Side-chain swaps in a minibinder against a DapH/DapD/GlmU-related protein

A site built mostly of loops poses a chemical problem: greasy side chains lie among polar groups, and a binder must cover the former without stranding the latter away from water. Here that site belonged to a bacterial DapH/DapD/GlmU-related protein. Every structure and outcome was computed, and none was confirmed by experiment.

The target sequence: MLGQIDFGAKAGVPRIGDNVFLGTNSIVVGKIQIGNDVLIAPGAYVNFDVPDHSIVIGNPGKIIAKQNATRGYIASPVED

The starting 69-residue minibinder: SALRHIVMPLQSPAGPIYVAFGYTSARELRRDIRRTIRKMRRILRNNPNVSRDDREALRDAIRQLERML

Here is the predicted structure of the unmutated complex.
């Protein structure tokens, strides 16, 4: 299950961007927005918005800015 | 014996919820499911700032995961 997960056409439904990887035993809950290029680390609990280019670690989750956060987890090379 | 990774959307009218598992066998998957249920129960018990909708989504998720065991 790679890439974008979409909840369909409901207005205001949270969206998960491209190149998002959910680590083992992670939990993502709620009407939140997760940007592009995001790694949810194993065991993380996410109930908040996550910007592009991020790693989320822990419970409670902490956001760490990271370019190419999902490199090596998703086959989604970035040119330039 | 290859490692599998899945993202499982769970059904709840209260809101969206996703969990992820990594496993090489059915036994490992069941172990990860049990671990995730325990974490969800701990969140429900110990986190007063979890919204009512998120609490209901977690309860729905626990029920669904228990059926898989």
């Amino acid at each position: 299950m790679l890439g974008q997960i979409d909840f369909g056409a409901k207005a205001g439904v949270p969206r998960i961007g491209d190149n998002v990887f959910l680590g083992t035993n992670s939990i993502v809950v709620g009407k939140i927005q997760i940007g592009n290029d995001v790694l949810i680390a194993p065991g993380a609990y996410v109930n908040f918005d996550v910007p592009d280019h991020s790693i989320v670690i822990g419970n409670p989750g902490k956001i760490i800015a990271k370019q190419n956060a999902t490199r090596g987890y998703i086959a989604s090379p970035v040119e330039d | 014996s290859a490692l599998r990774h899945i993202v499982m959307p769970l059904q709840s009218p209260a809101g969206p919820i996703y969990v992820a598992f990594g496993y090489t066998s059915a036994r490992e998957l069941r172990r990860d499911i049990r671990r995730t249920i325990r974490k969800m129960r701990r969140i429900l018990r110990n986190n007063p700032n979890v919204s009512r909708d998120d609490r209901e989504a977690l309860r729905d998720a626990i029920r669904q995961l228990e059926r898989m065991l």

The binder's second strand made backbone hydrogen bonds with the target, while its first strand lay against target Phe21 and Leu22, and its helices met target Ile27, Val29 and Tyr45. Each trial altered the baseline, the best design so far.

The first trial put leucine in place of binder Ile17 and valine in place of Arg35, and was predicted to impair binding. On the second strand, leucine still met target Ile27 and Val29; on the first helix, valine grazed target Asn25 as arginine had. Binder Pro16 lost target Lys31, but neither swap could be singled out.

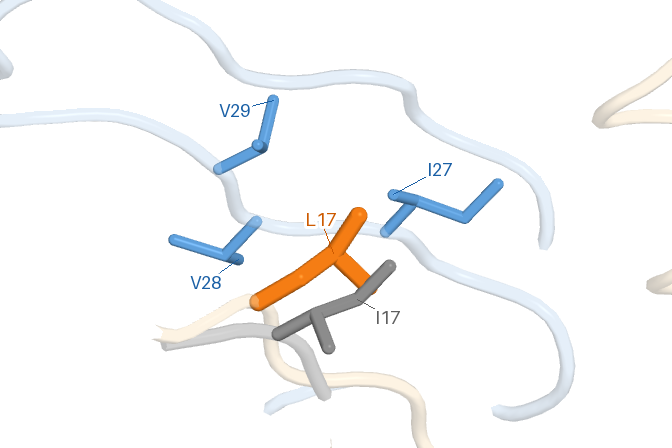
Leucine in place of Ile17 near target Ile27 and Val29, with the old side chain gray, the new orange and the target blue. Only one of the repeated predictions is pictured each time, with dashes for its possible hydrogen bonds; the text goes by what most predictions agree on, which may be fewer bonds.

With aspartate in place of Lys39 and serine in place of Ile43, the binder came out behind in the prediction. On the first helix, lysine had rested on target Ile27 and hydrogen-bonded to the Gly43 backbone; the shorter aspartate did neither. Serine kept target Tyr45 and bonded to Asn59, and binder Leu58 also reached that tyrosine, apparently without compensating.

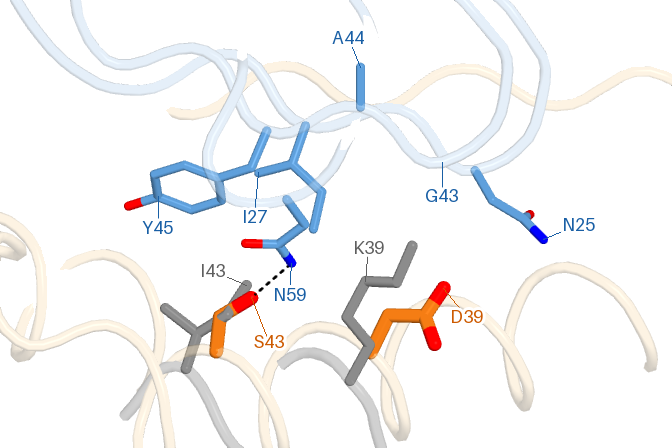
Aspartate and serine in place of Lys39 and Ile43, near target Ile27, Gly43, Tyr45 and Asn59.

Threonine in place of Val19, with glutamine in place of Asp32, was predicted to improve binding and became the baseline. Valine had only brushed the target, whereas the similarly sized threonine hydrogen-bonded to the target's Ser26 backbone. Glutamine, on the first helix, kept a backbone bond to target Asn25, added another bond there and leaned on Thr24. Either gain may have outweighed binder Ala20's lost bond to target Ser26.

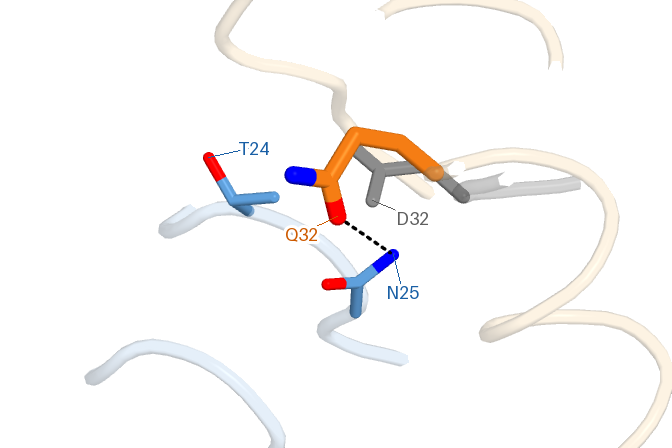
Glutamine in place of Asp32, near target Thr24 and Asn25.

Lysine in place of Ala20 made the design far less likely to bind, by the model. This second-strand alanine had sat against target Leu22 and paired with the Asn25 backbone. The variant could not be placed reliably, perhaps because a long, charged side chain did not fit there.

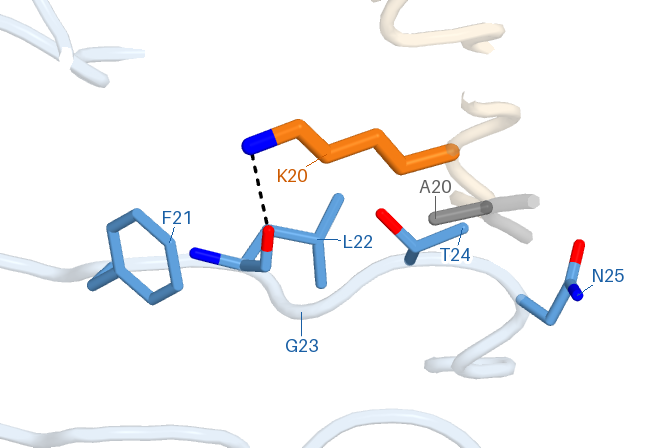
Lysine in place of Ala20, near target Leu22 and Asn25.

Leucine in place of Thr19 and glutamine in place of Gly22, both on the second strand, left the prediction about level. Leucine traded the bond to target Ser26 for contact with Ile27, and glutamine added packing on target Thr24 while keeping the backbone bond. Other contacts came and went, so the changes may have cancelled. Neither swap was kept.

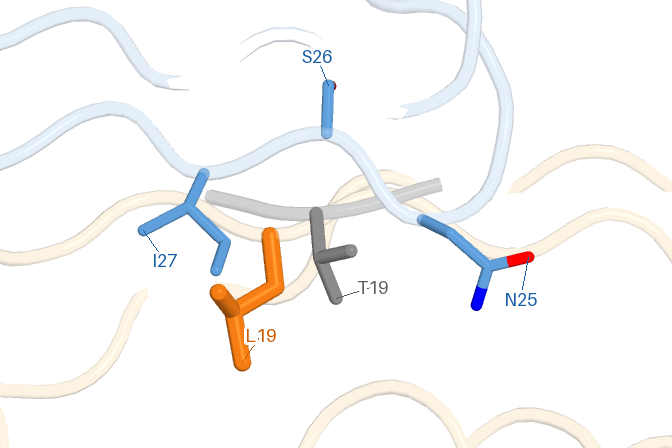
Leucine in place of Thr19, near target Ser26 and Ile27.

With leucine in place of Lys39, the binder was predicted to bind more tightly, and the swap was kept. Leucine gave up the bond to target Gly43 and only skimmed the surface, so its own contacts did not explain the gain. The benefit may have been indirect: binder Tyr18 now met target Val28, and binder Ile43 met target Ile27.

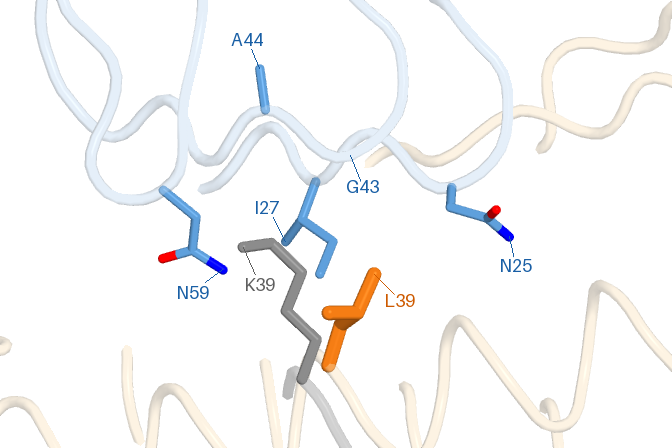
Leucine in place of Lys39, near target Ile27 and Gly43.

Serine in place of Ala14, with valine in place of Pro16, came out ahead in the prediction, and both joined the baseline. The loop serine made only glancing contact where alanine had made nothing steady. Strand position 16 left target Gly30 and Lys31 to pair with the Gly12 backbone and rest on Val13, while binder Tyr18 exchanged packing on target Val28 for Pro14. Unlike proline, valine has a backbone NH and suits strands, which may have helped, though it was never tried alone.

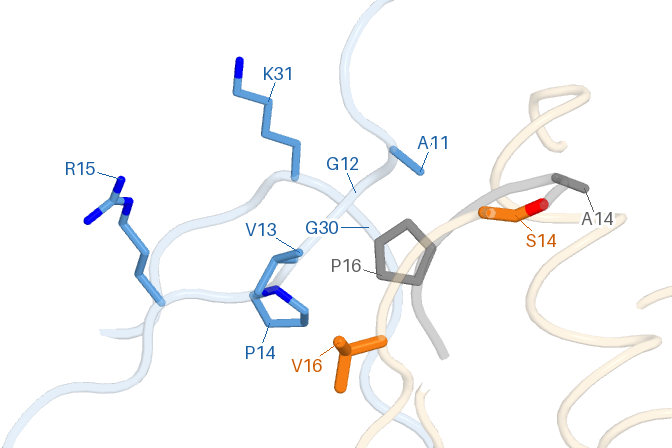
Valine and serine in place of Pro16 and Ala14, near target Gly12, Val13 and Gly30.

Leucines in place of Gly15 and Ala20 were predicted to impair binding severely. Glycine had lain lightly by target Ala11 and Gly12, and alanine against target Leu22; now no dependable complex emerged. Crowding at binder position 20 would fit the lysine result too, although the glycine swap could have contributed.

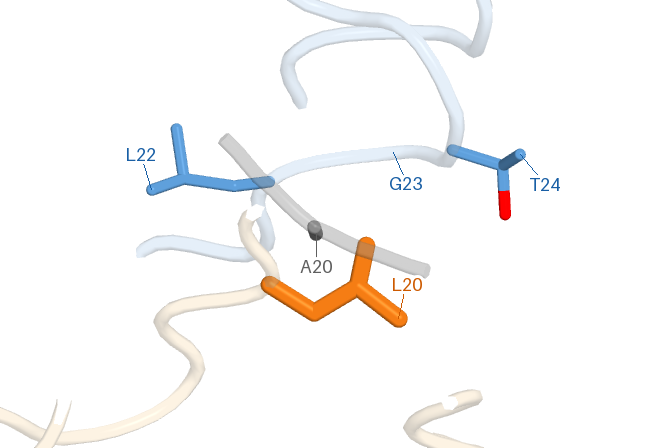
Leucine in place of Ala20, near target Leu22, Gly23 and Thr24.

Lysine in place of Met40 and valine in place of Leu58 put the design far behind in the prediction, with no trustworthy placement. The first-helix methionine had covered target Ile27, and the second-helix leucine had grazed target Ile27 and Val29. A charge on this greasy patch was a plausible cause, as was looser packing within the binder.

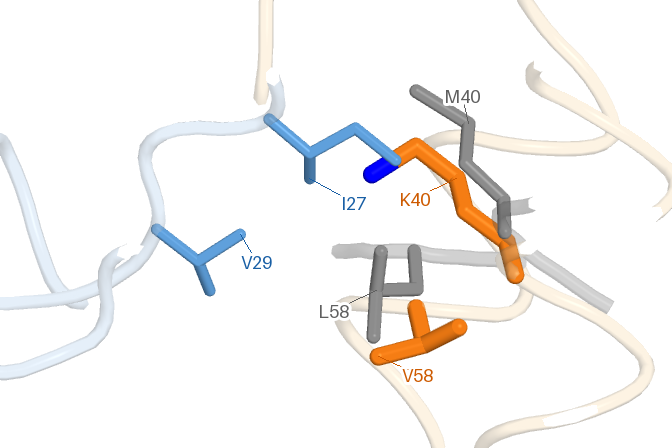
Lysine and valine in place of Met40 and Leu58, laid onto the earlier pose near target Ile27 and Val29.

Given methionine in place of Ile17, the binder was predicted to bind more weakly. Isoleucine now touched target Val29, and methionine reached Ile27 as well, so lost contact was no explanation. Holding a more flexible chain still may have carried a cost.

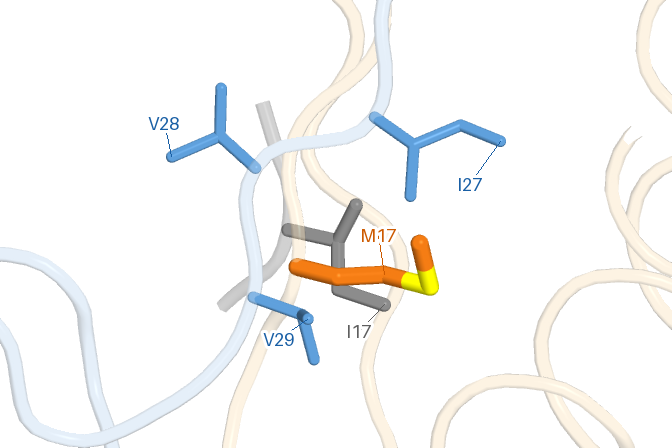
Methionine in place of Ile17, near target Ile27 and Val29.

Arginine in place of Ile17 left the design much less likely to bind, by the model, and its position on the target was uncertain. Where isoleucine had set hydrocarbon against target Val29, a bulky, charged group was probably hard to bury.

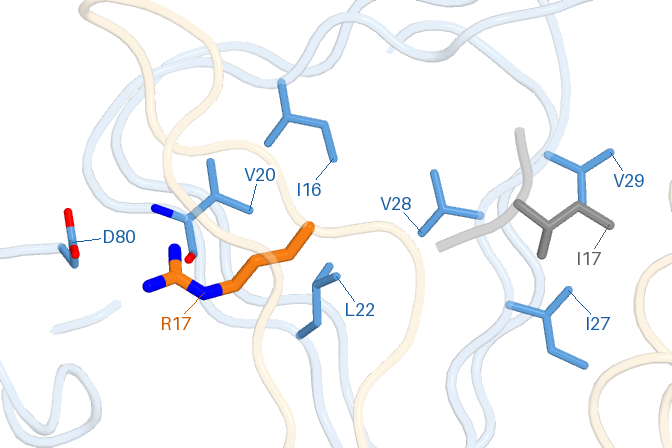
Arginine in place of Ile17, laid onto the earlier pose near target Ile27, Val28 and Val29.

Glutamine in place of His5, with arginine in place of Met40, was predicted to impair binding greatly. The first-strand histidine had lain on target Phe21 and bonded to the Leu22 backbone; the variant had no convincing fit. Charge had again replaced the methionine over target Ile27, but again alongside another swap.

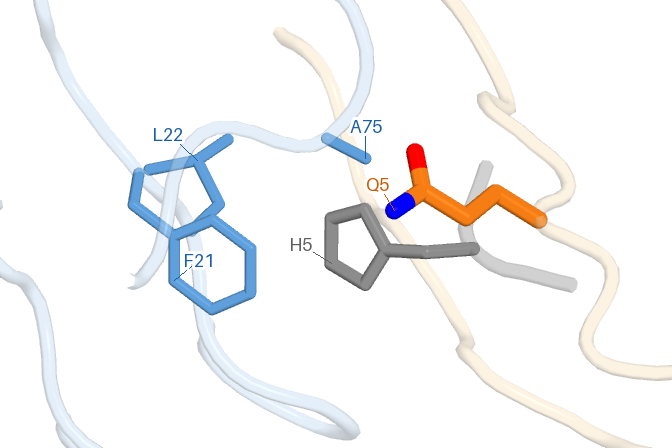
Glutamine in place of His5, laid onto the earlier pose near target Phe21 and Leu22.

Glutamate in place of Asp53 made little difference to predicted binding, and the baseline stood. On the second helix, either acid merely brushed target Ala11, suggesting a peripheral position.

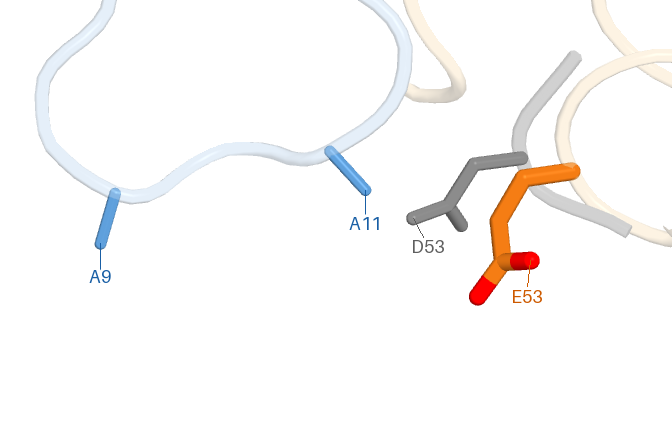
Glutamate in place of Asp53, near target Ala9 and Ala11.

Leucine in place of Ile17, this time with glutamine in place of Arg35, came out about even and was not kept. Leucine added target Ile27 to Val29, and glutamine rested on target Asn25 like arginine. The first trial's setback may therefore have reflected its valine, or the different baseline.

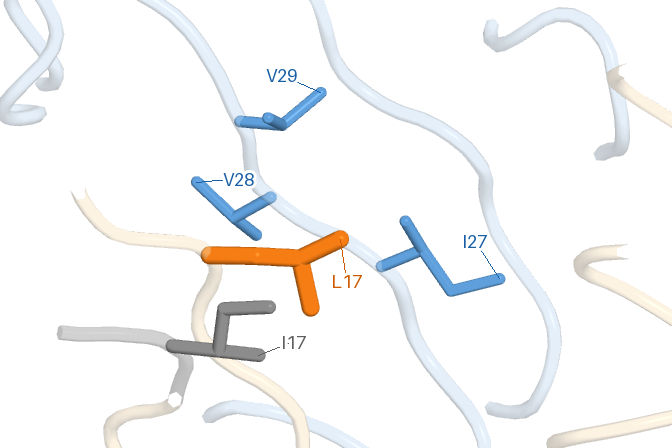
Leucine in place of Ile17, near target Ile27, Val28 and Val29.

Phenylalanine in place of Tyr18 left predicted binding essentially unchanged, so tyrosine stayed. Both second-strand residues lay against target Pro14 and Ile16 and paired with the Val28 backbone, suggesting that the hydroxyl was dispensable.

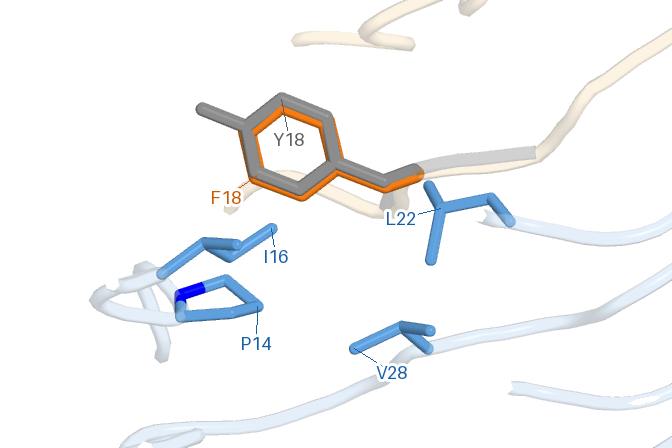
Phenylalanine in place of Tyr18, near target Pro14, Ile16 and Val28.

With glutamate in place of Asp54, the design was about as likely to bind, by the model, and aspartate stayed. From the second helix, the longer acid kept target Val29 and added hydrogen bonds to Tyr45 and Asn47. Binder Val7 lost target Leu22, however, and binder Ile43 lost target Ile27, perhaps offsetting the gain.

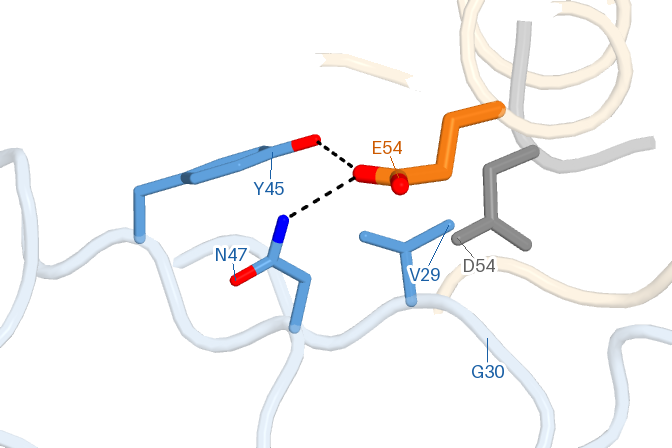
Glutamate in place of Asp54, near target Val29, Tyr45 and Asn47.

The best design carried Ser14, Val16, Thr19, Gln32 and Leu39, and came out far ahead of the start in the prediction.

Its sequence: SALRHIVMPLQSPSGVIYTAFGYTSARELRRQIRRTIRLMRRILRNNPNVSRDDREALRDAIRQLERML

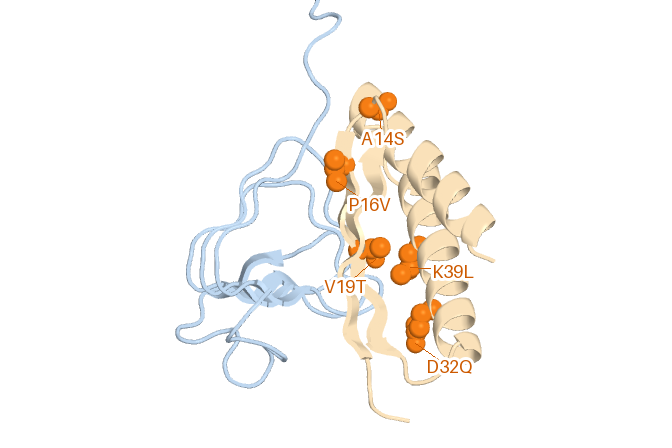
The final complex, with the target pale blue, the binder pale orange and the changed side chains as orange spheres.

The predictions favored a binder strand hydrogen-bonded along the target's loops: valine at 16, a branched hydrocarbon at 17, an aromatic ring at 18, threonine at 19 and a small residue at 20. Leucine at 19 served about as well when paired with glutamine at 22. Around that strand, binder His5 and Val7 covered target Phe21 and Leu22, polar Gln32 and Thr36 bonded to target Asn25, and the binder's greasy Met40 and Ile43 covered target Ile27. At binder position 39, leucine was preferred to lysine.

The predictions disfavored arginine or methionine at binder position 17, bulk at 20 and, judging only from paired swaps, positive charge at 40. Extra contacts alone did not ensure a gain; the favored designs kept hydrocarbon against target Leu22, Ile27 and Val29 while offering hydrogen bonds to the loop around target Asn25.